Biochemist: What surface of ribosomal silencing factor RsfS does this nanobody cover?

The target is: MTVEQMVKVIYDAIDDKLGKDISIIKVGEVSSLCDYFVIATAGSQRQVKAIADNVEDELTKLEIESRGKEGYETQEWILLDFGDIMVHVFNEENRAYYNLEKMWKDAPYVDVDTLA

The starting binder is: EVQLVESGGGLVQPGGSLRLSCAASGFYFMFSPLSWVRQAPGKGLEWIGRISFDGDTDYNPSLKSLVTISRDNSKNTLYLQMNSLRAEDTATYYCAKPKGPSADPSYDITEVAYWGQGTTVTVSS

Predicted starting complex, target first:
């Protein structure tokens, strides 16, 4: 499975749980941290967790486990690290406040429809 | 496991300067806000300041002219630079991490989930 195929699976898992403002950023163009960020917004802490859980569940079906995760204690910003892809699920307040896109503003956004 | 290990404390003369370090592991340092807190002998905890994951800082107004907080994400290290030290700055200095990222910048020590063991600074001639 390619990294781009994994991004699509993640995107669909977020969308299935009604995640909003889903952004795919090709951070690998400007950083060695990872290849992609996938960033989403949820309306509540409960929905933040539901999205993150579904992302993990869908990848587990493909025998892919996260290598790290944070934020489950507060459910205001959950981070899932899949190596080449980092997934960030925010509640609305944290999405606006932290603005991760600003730190990687030179990295291109990717349209999910262009991924294989 | 989250670990925070402070270092760089010691004896310093009044008017001197000192830089403390906090080595961090067990979490995604680059996405975490971090704080410095101190406790003078026989006193309560005093919040020094916080640095956000993107480097923005917020300081206790009474200490703002004396301290600078910085971070090096490539080394997973938080720093506290202290200048013009006085005897009243004698304390144990702790780095601290909240449970997770939060939108509410807060001076509330009760929001701290993880503490280091501390490093002791003594300001004396």
């Amino acid at each position: 499975m390619t990294v781009e195929q994994m991004v699509k699976v993640i995107y669909d898992a977020i969308d299935d749980k009604l995640g909003k403002d889903i952004s795919i950023i090709k951070v690998g163009e400007v950083s060695s941290l990872c290849d992609y960020f996938v960033i989403a917004t949820a309306g509540s802490q409960r929905q933040v967790k539901a999205i993150a859980d579904n992302v993990e569940d869908e990848l587990t079906k493909l025998e892919i486990e996260s290598r790290g995760k944070e934020g489950y204690e507060t459910q205001e910003w959950i981070l899932l690290d899949f190596g080449d892809i980092m997934v960030h699920v925010f509640n609305e307040e944290n999405r606006a406040y932290y603005n991760l896109e600003k730190m990687w503003k030179d990295a291109p956004y990717v349209d999910v429809d262009t991924l294989a | 496991e989250v670990q925070l290990v402070e270092s760089g404390g010691g004896l310093v003369q009044p008017g001197g300067s000192l830089r403390l370090s906090c080595a961090a592991s067990g979490f995604y340092f680059m996405f975490s806000p971090l704080s410095w807190v101190r406790q003078a002998p026989g006193k309560g905890l005093e919040w020094i300041g916080r640095i956000s994951f993107d480097g923005d800082t917020d300081y206790n107004p009474s200490l703002k002219s004396l301290v600078t907080i910085s971070r090096d994400n490539s080394k997973n290290t938080l720093y506290l630079q202290m200048n013009s030290l006085r005897a009243e700055d004698t304390a144990t200095y702790y780095c601290a991490k909240p449970k997770g990222p939060s939108a509410d910048p807060s001076y509330d020590i009760t929001e701290v989930a993880y503490w280091g063991q501390g490093t002791t600074v003594t300001v004396s001639s």

Structural biologist: A largely hydrophobic patch, including strand residues W77, L79 and M86 and helical L100 and M103. Numbering runs sequentially along each chain, without an antibody scheme. All structures and binding outcomes here are computed, not measured.

Biochemist: The binder's F53, in CDR2, rests against target W77, Y98, L100 and M103. Would F53→L give me a better binder?

Structural biologist: Yes, a better one is predicted, and it becomes the reference for the next comparison. Leucine keeps all those partners except L100, so an aromatic ring seems unnecessary here.

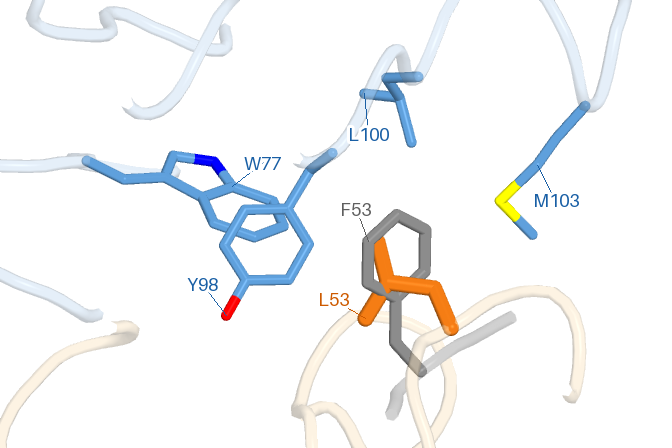
F53→L beside target W77, Y98, L100 and M103, with the old side chain gray, the new orange and target residues blue. The close-ups each come from a single predicted structure, whose polar contacts are dashed; the text counts only contacts that most of the models share.

Biochemist: How does L53→I + V112→L fare, changing that leucine and a CDR3 valine with no lasting target contact?

Structural biologist: It fares better in the predictions and becomes the reference. The binder shifts: I53 trades target Y98 for N99, and binder D54 gains a salt bridge to target K102. Isoleucine's branching may fit better, but neither substitution is isolated.

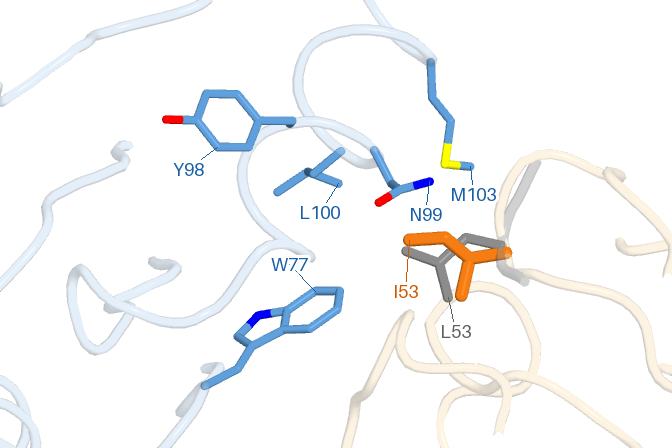
L53→I among target W77, Y98, N99, L100 and M103.

Biochemist: Would F27→V + I53→L change binding? F27, in CDR1, only grazes target E70, while I53 meets target W77, N99 and M103.

Structural biologist: Yes, weaker binding is expected. Leucine loses target N99, which fits a preference for isoleucine, though V27 may contribute.

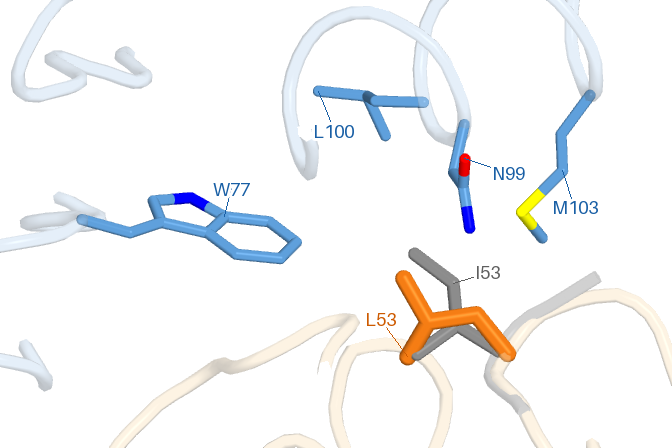
I53→L beside target W77, N99, L100 and M103.

Biochemist: Neither P33 in CDR1 nor D56 in CDR2 holds a steady contact. After P33→T + D56→G, how well does the nanobody bind?

Structural biologist: Probably better, by the predictions, so this variant is the new reference. Neither new residue engages the target, and contacts don't explain the gain.

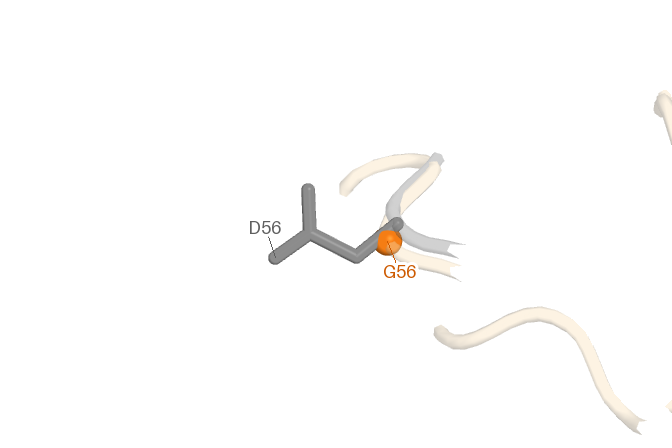
D56→G, with no target residue close enough to draw.

Biochemist: What is the expected outcome of D104→I, at a CDR3 position without a regular partner?

Structural biologist: Likely impaired relative to the reference. Isoleucine reaches target E93 and N94, but binder F31 loses target L100 and binder I53 loses target N99. A greasy group against polar residues may be poor compensation.

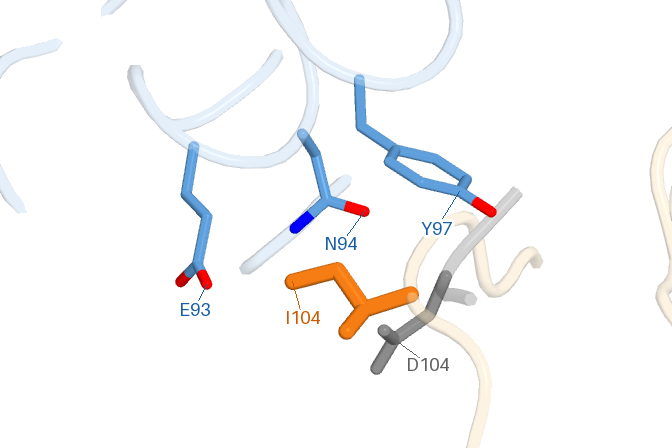
D104→I near target E93, N94 and Y97.

Biochemist: Would S52→Q give me a better binder? This CDR2 serine has no consistent contact.

Structural biologist: No, a worse one is predicted. Glutamine hydrogen-bonds to target Y97, but contacts with target N99 and T74 disappear. The longer side chain may unsettle the surrounding fit.

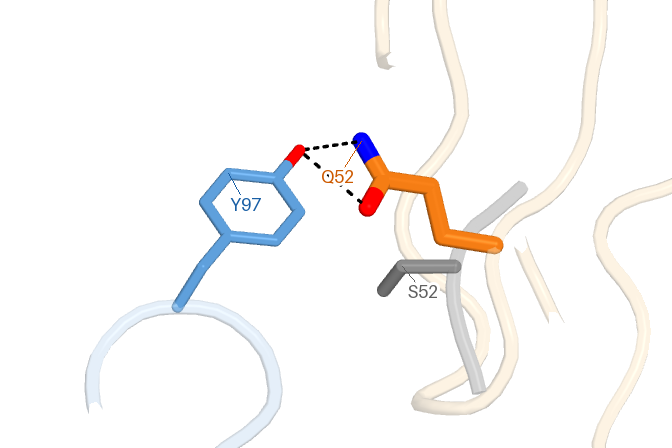
S52→Q beside target Y97.

Biochemist: In CDR3, G100 skims target E70, G71 and E73, and S102 brushes target W77. How does G100→V + S102→I fare?

Structural biologist: Far worse, as modelled. V100 meets target T74, while I102 finds no stable partner. The loop may need glycine's small size or flexibility, though this pair cannot establish that.

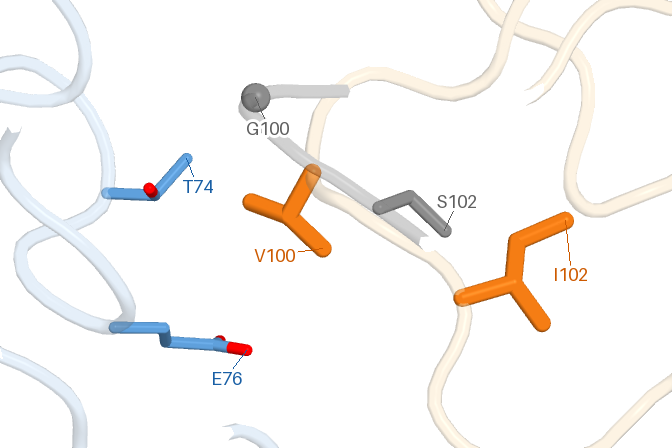
G100→V + S102→I near target T74 and E76, with the old binder overlaid on the new pose.

Biochemist: Would G100→I alone, replacing that lightly touching glycine, alter binding?

Structural biologist: Yes, predicted binding is much weaker. Isoleucine lies against target T74 and E76, the binder moves, and contacts with target M86, L100 and N99 are lost. Bulk here apparently displaces the interface.

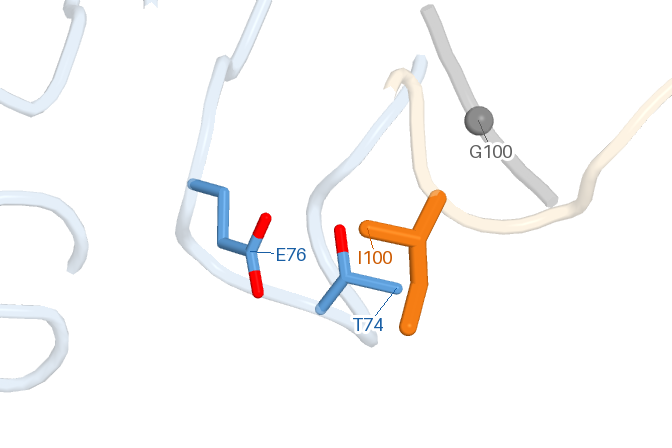
G100→I near target T74 and E76, with the old binder overlaid on the new pose.

Biochemist: CDR3's K99 lies along target E73 and T74, while its D104 is unengaged. What should I expect from K99→R + D104→I?

Structural biologist: Binding is computed to be impaired. Arginine forms a salt bridge with target E73 but leaves T74, and I104 meets target E93, N94 and Y97. The losses at target L100 and N99 echo D104→I alone, making it the likelier cause.

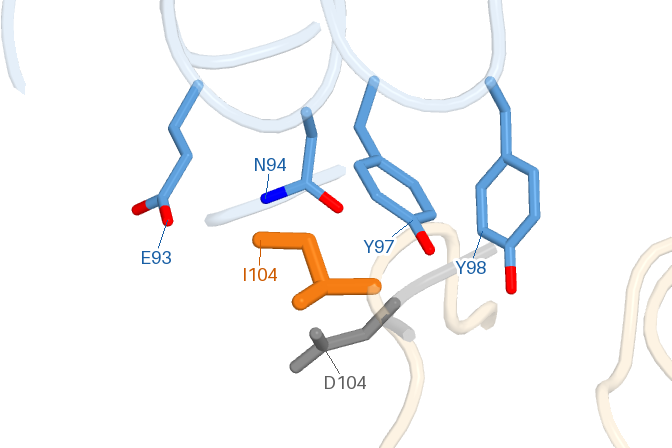
D104→I beside target E93, N94, Y97 and Y98.

Biochemist: Would S52→Q + D104→I, replacing two residues without steady contacts, make a better binder?

Structural biologist: No, the prediction is a worse one. Both new residues reach target Y97, yet binder I53 again loses target N99. Extra peripheral contacts seem not to repay the disturbance.

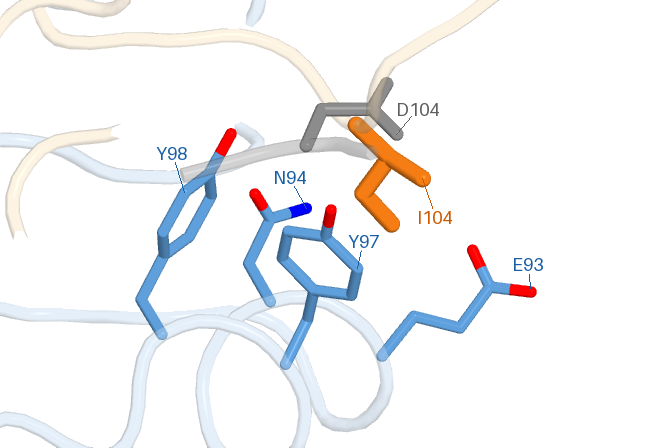
D104→I in this pair, with target E93, N94, Y97 and Y98.

Biochemist: How does K99→R fare alone, replacing the lysine against target E73 and T74?

Structural biologist: About equally in the predictions, so the reference keeps lysine. The salt bridge gained with target E73 may offset the lost packing against T74.

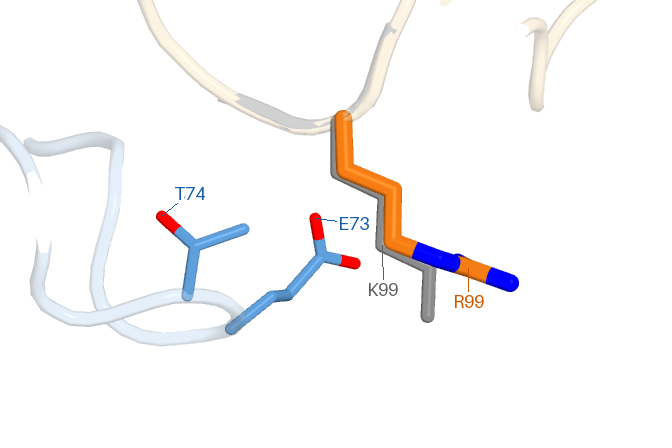
K99→R beside target E73 and T74.

Biochemist: Would S102→G + D104→I bind any differently? The serine just reaches target W77, and the aspartate has no fixed partner.

Structural biologist: Yes, more weakly, as computed. G102 brushes target W77 and Y98, I104 meets target E93 and Y97, and binder I53 loses target N99. Trimming the nearby serine apparently cannot rescue I104.

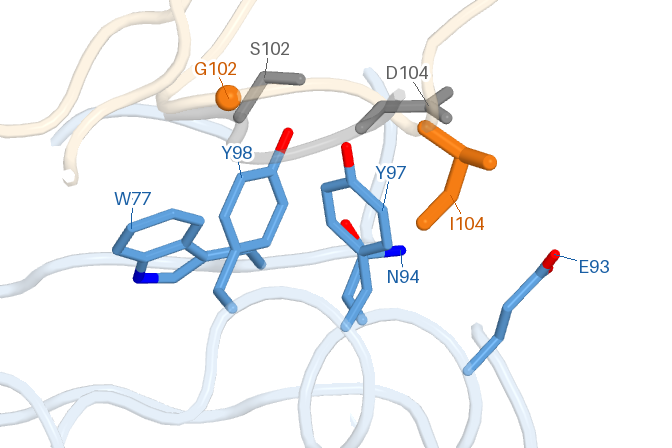
S102→G + D104→I with target W77, E93, N94, Y97 and Y98.

Biochemist: How well does the nanobody bind after K99→W + G100→Y, replacing both residues next to target E73?

Structural biologist: Probably far less well, the predictions say. W99 retains target E73 and T74, Y100 meets target T74 and E76, and the pose shifts, separating binder P101 from target E70. As in the other position 100 variants, losing glycine is the likely problem.

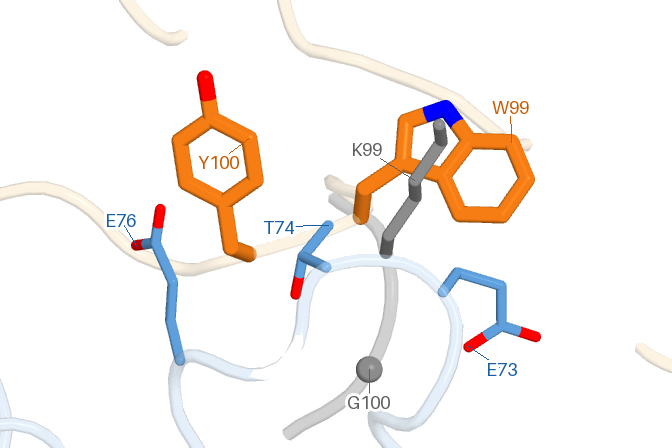
K99→W + G100→Y near target E73, T74 and E76, with the old binder overlaid on the new pose.

Biochemist: What is expected of M30→I + K99→P? M30, in CDR1, touches target L33, and the lysine spans target E73 and T74.

Structural biologist: Likely impaired relative to the reference. I30 keeps target L33, while P99 keeps only target E73. Proline may constrain CDR3 awkwardly, but either substitution could be responsible.

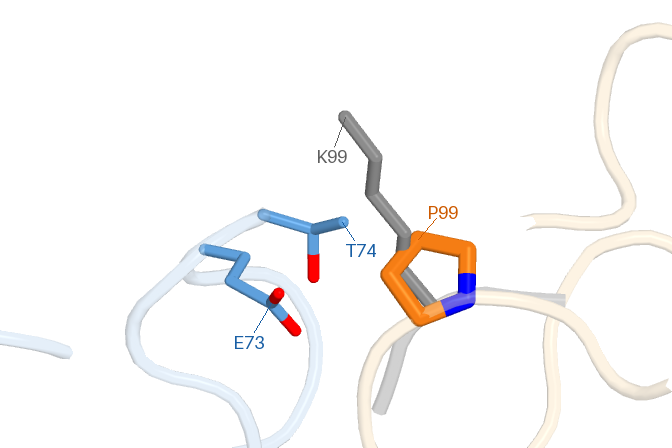
K99→P beside target E73 and T74.

Biochemist: Would M30→R + Y114→L give me a better binder? The methionine sits against target L33, and CDR3's Y114 grazes target E73.

Structural biologist: No, a far worse one is predicted. The variant cannot be placed reliably, so its contacts are unknown. A charge beside hydrophobic target L33 could be costly, but that is conjecture.

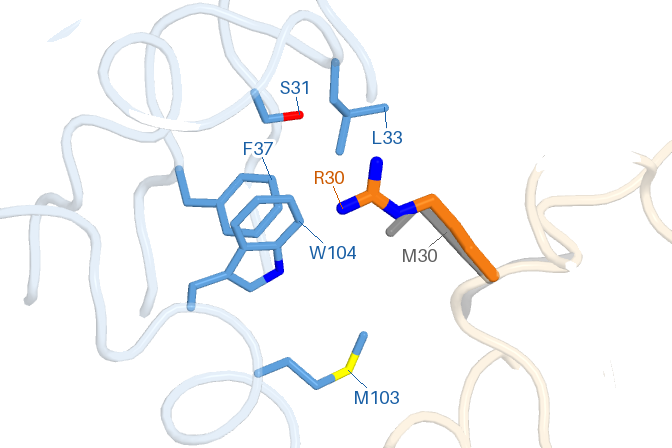
M30→R overlaid on the earlier design's pose, near target S31, L33, F37, M103 and W104.

Biochemist: CDR1's Y28 contacts target E70, L79 and M86 and hydrogen-bonds to D81, while CDR3's P101 rests on target E70 and W77. Would Y28→K + P101→L change binding?

Structural biologist: Yes, it is modelled as much weaker. In a shifted pose, K28 forms a salt bridge with target D81 but loses L79 and M86, while L101 adds target L79. Charge pairing may not replace tyrosine's ring, although losing proline's rigidity could also matter.

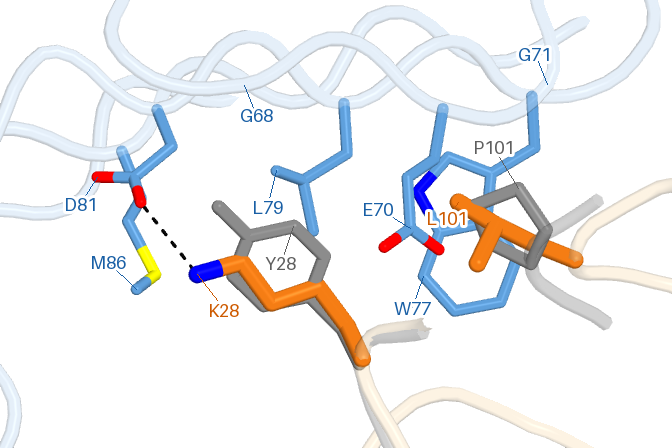
Y28→K + P101→L among target E70, W77, L79, D81 and M86.

Biochemist: Which design is best overall?

Structural biologist: The one carrying P33→T + F53→I + D56→G + V112→L, predicted to bind far better than the start, with a confidently modelled interface.

Its sequence is: EVQLVESGGGLVQPGGSLRLSCAASGFYFMFSTLSWVRQAPGKGLEWIGRISIDGGTDYNPSLKSLVTISRDNSKNTLYLQMNSLRAEDTATYYCAKPKGPSADPSYDITELAYWGQGTTVTVSS

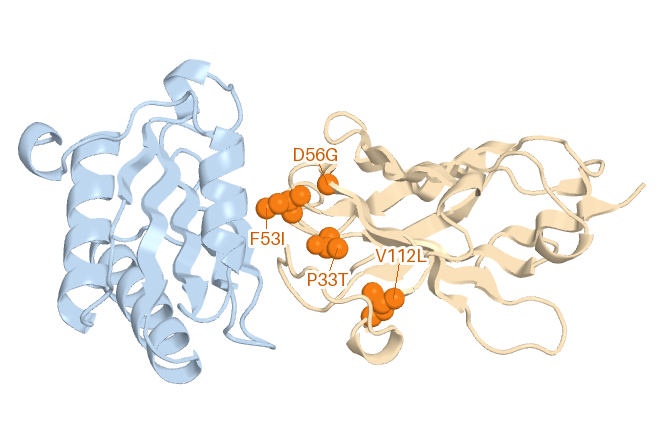
The final complex, with the target pale blue, the binder pale orange and side chains that differ from the start as orange spheres.

Biochemist: So what does this target want from a binder?

Structural biologist: The predictions favor CDR1 aromatics over the target's strands: Y28 against target L79 and M86, with hydrogen bonds to D81 and, through backbone, E70; and F31, never varied, against target F37, W77, L79, M86 and H88. Hydrophobic M30 covers target L33. In CDR2, they favor an aliphatic residue at 53, probably isoleucine, between target W77 and the helical residues, with acidic D54 facing target K102.

In CDR3, they favor lysine or arginine at 99 beside target E73, glycine at 100, and keeping P101 against target E70 and W77 and small A103 against target A96 and N99. They disfavor bulk at binder position 100, glutamine at 52 and isoleucine at 104, whose new contacts tend to come at the expense of existing ones.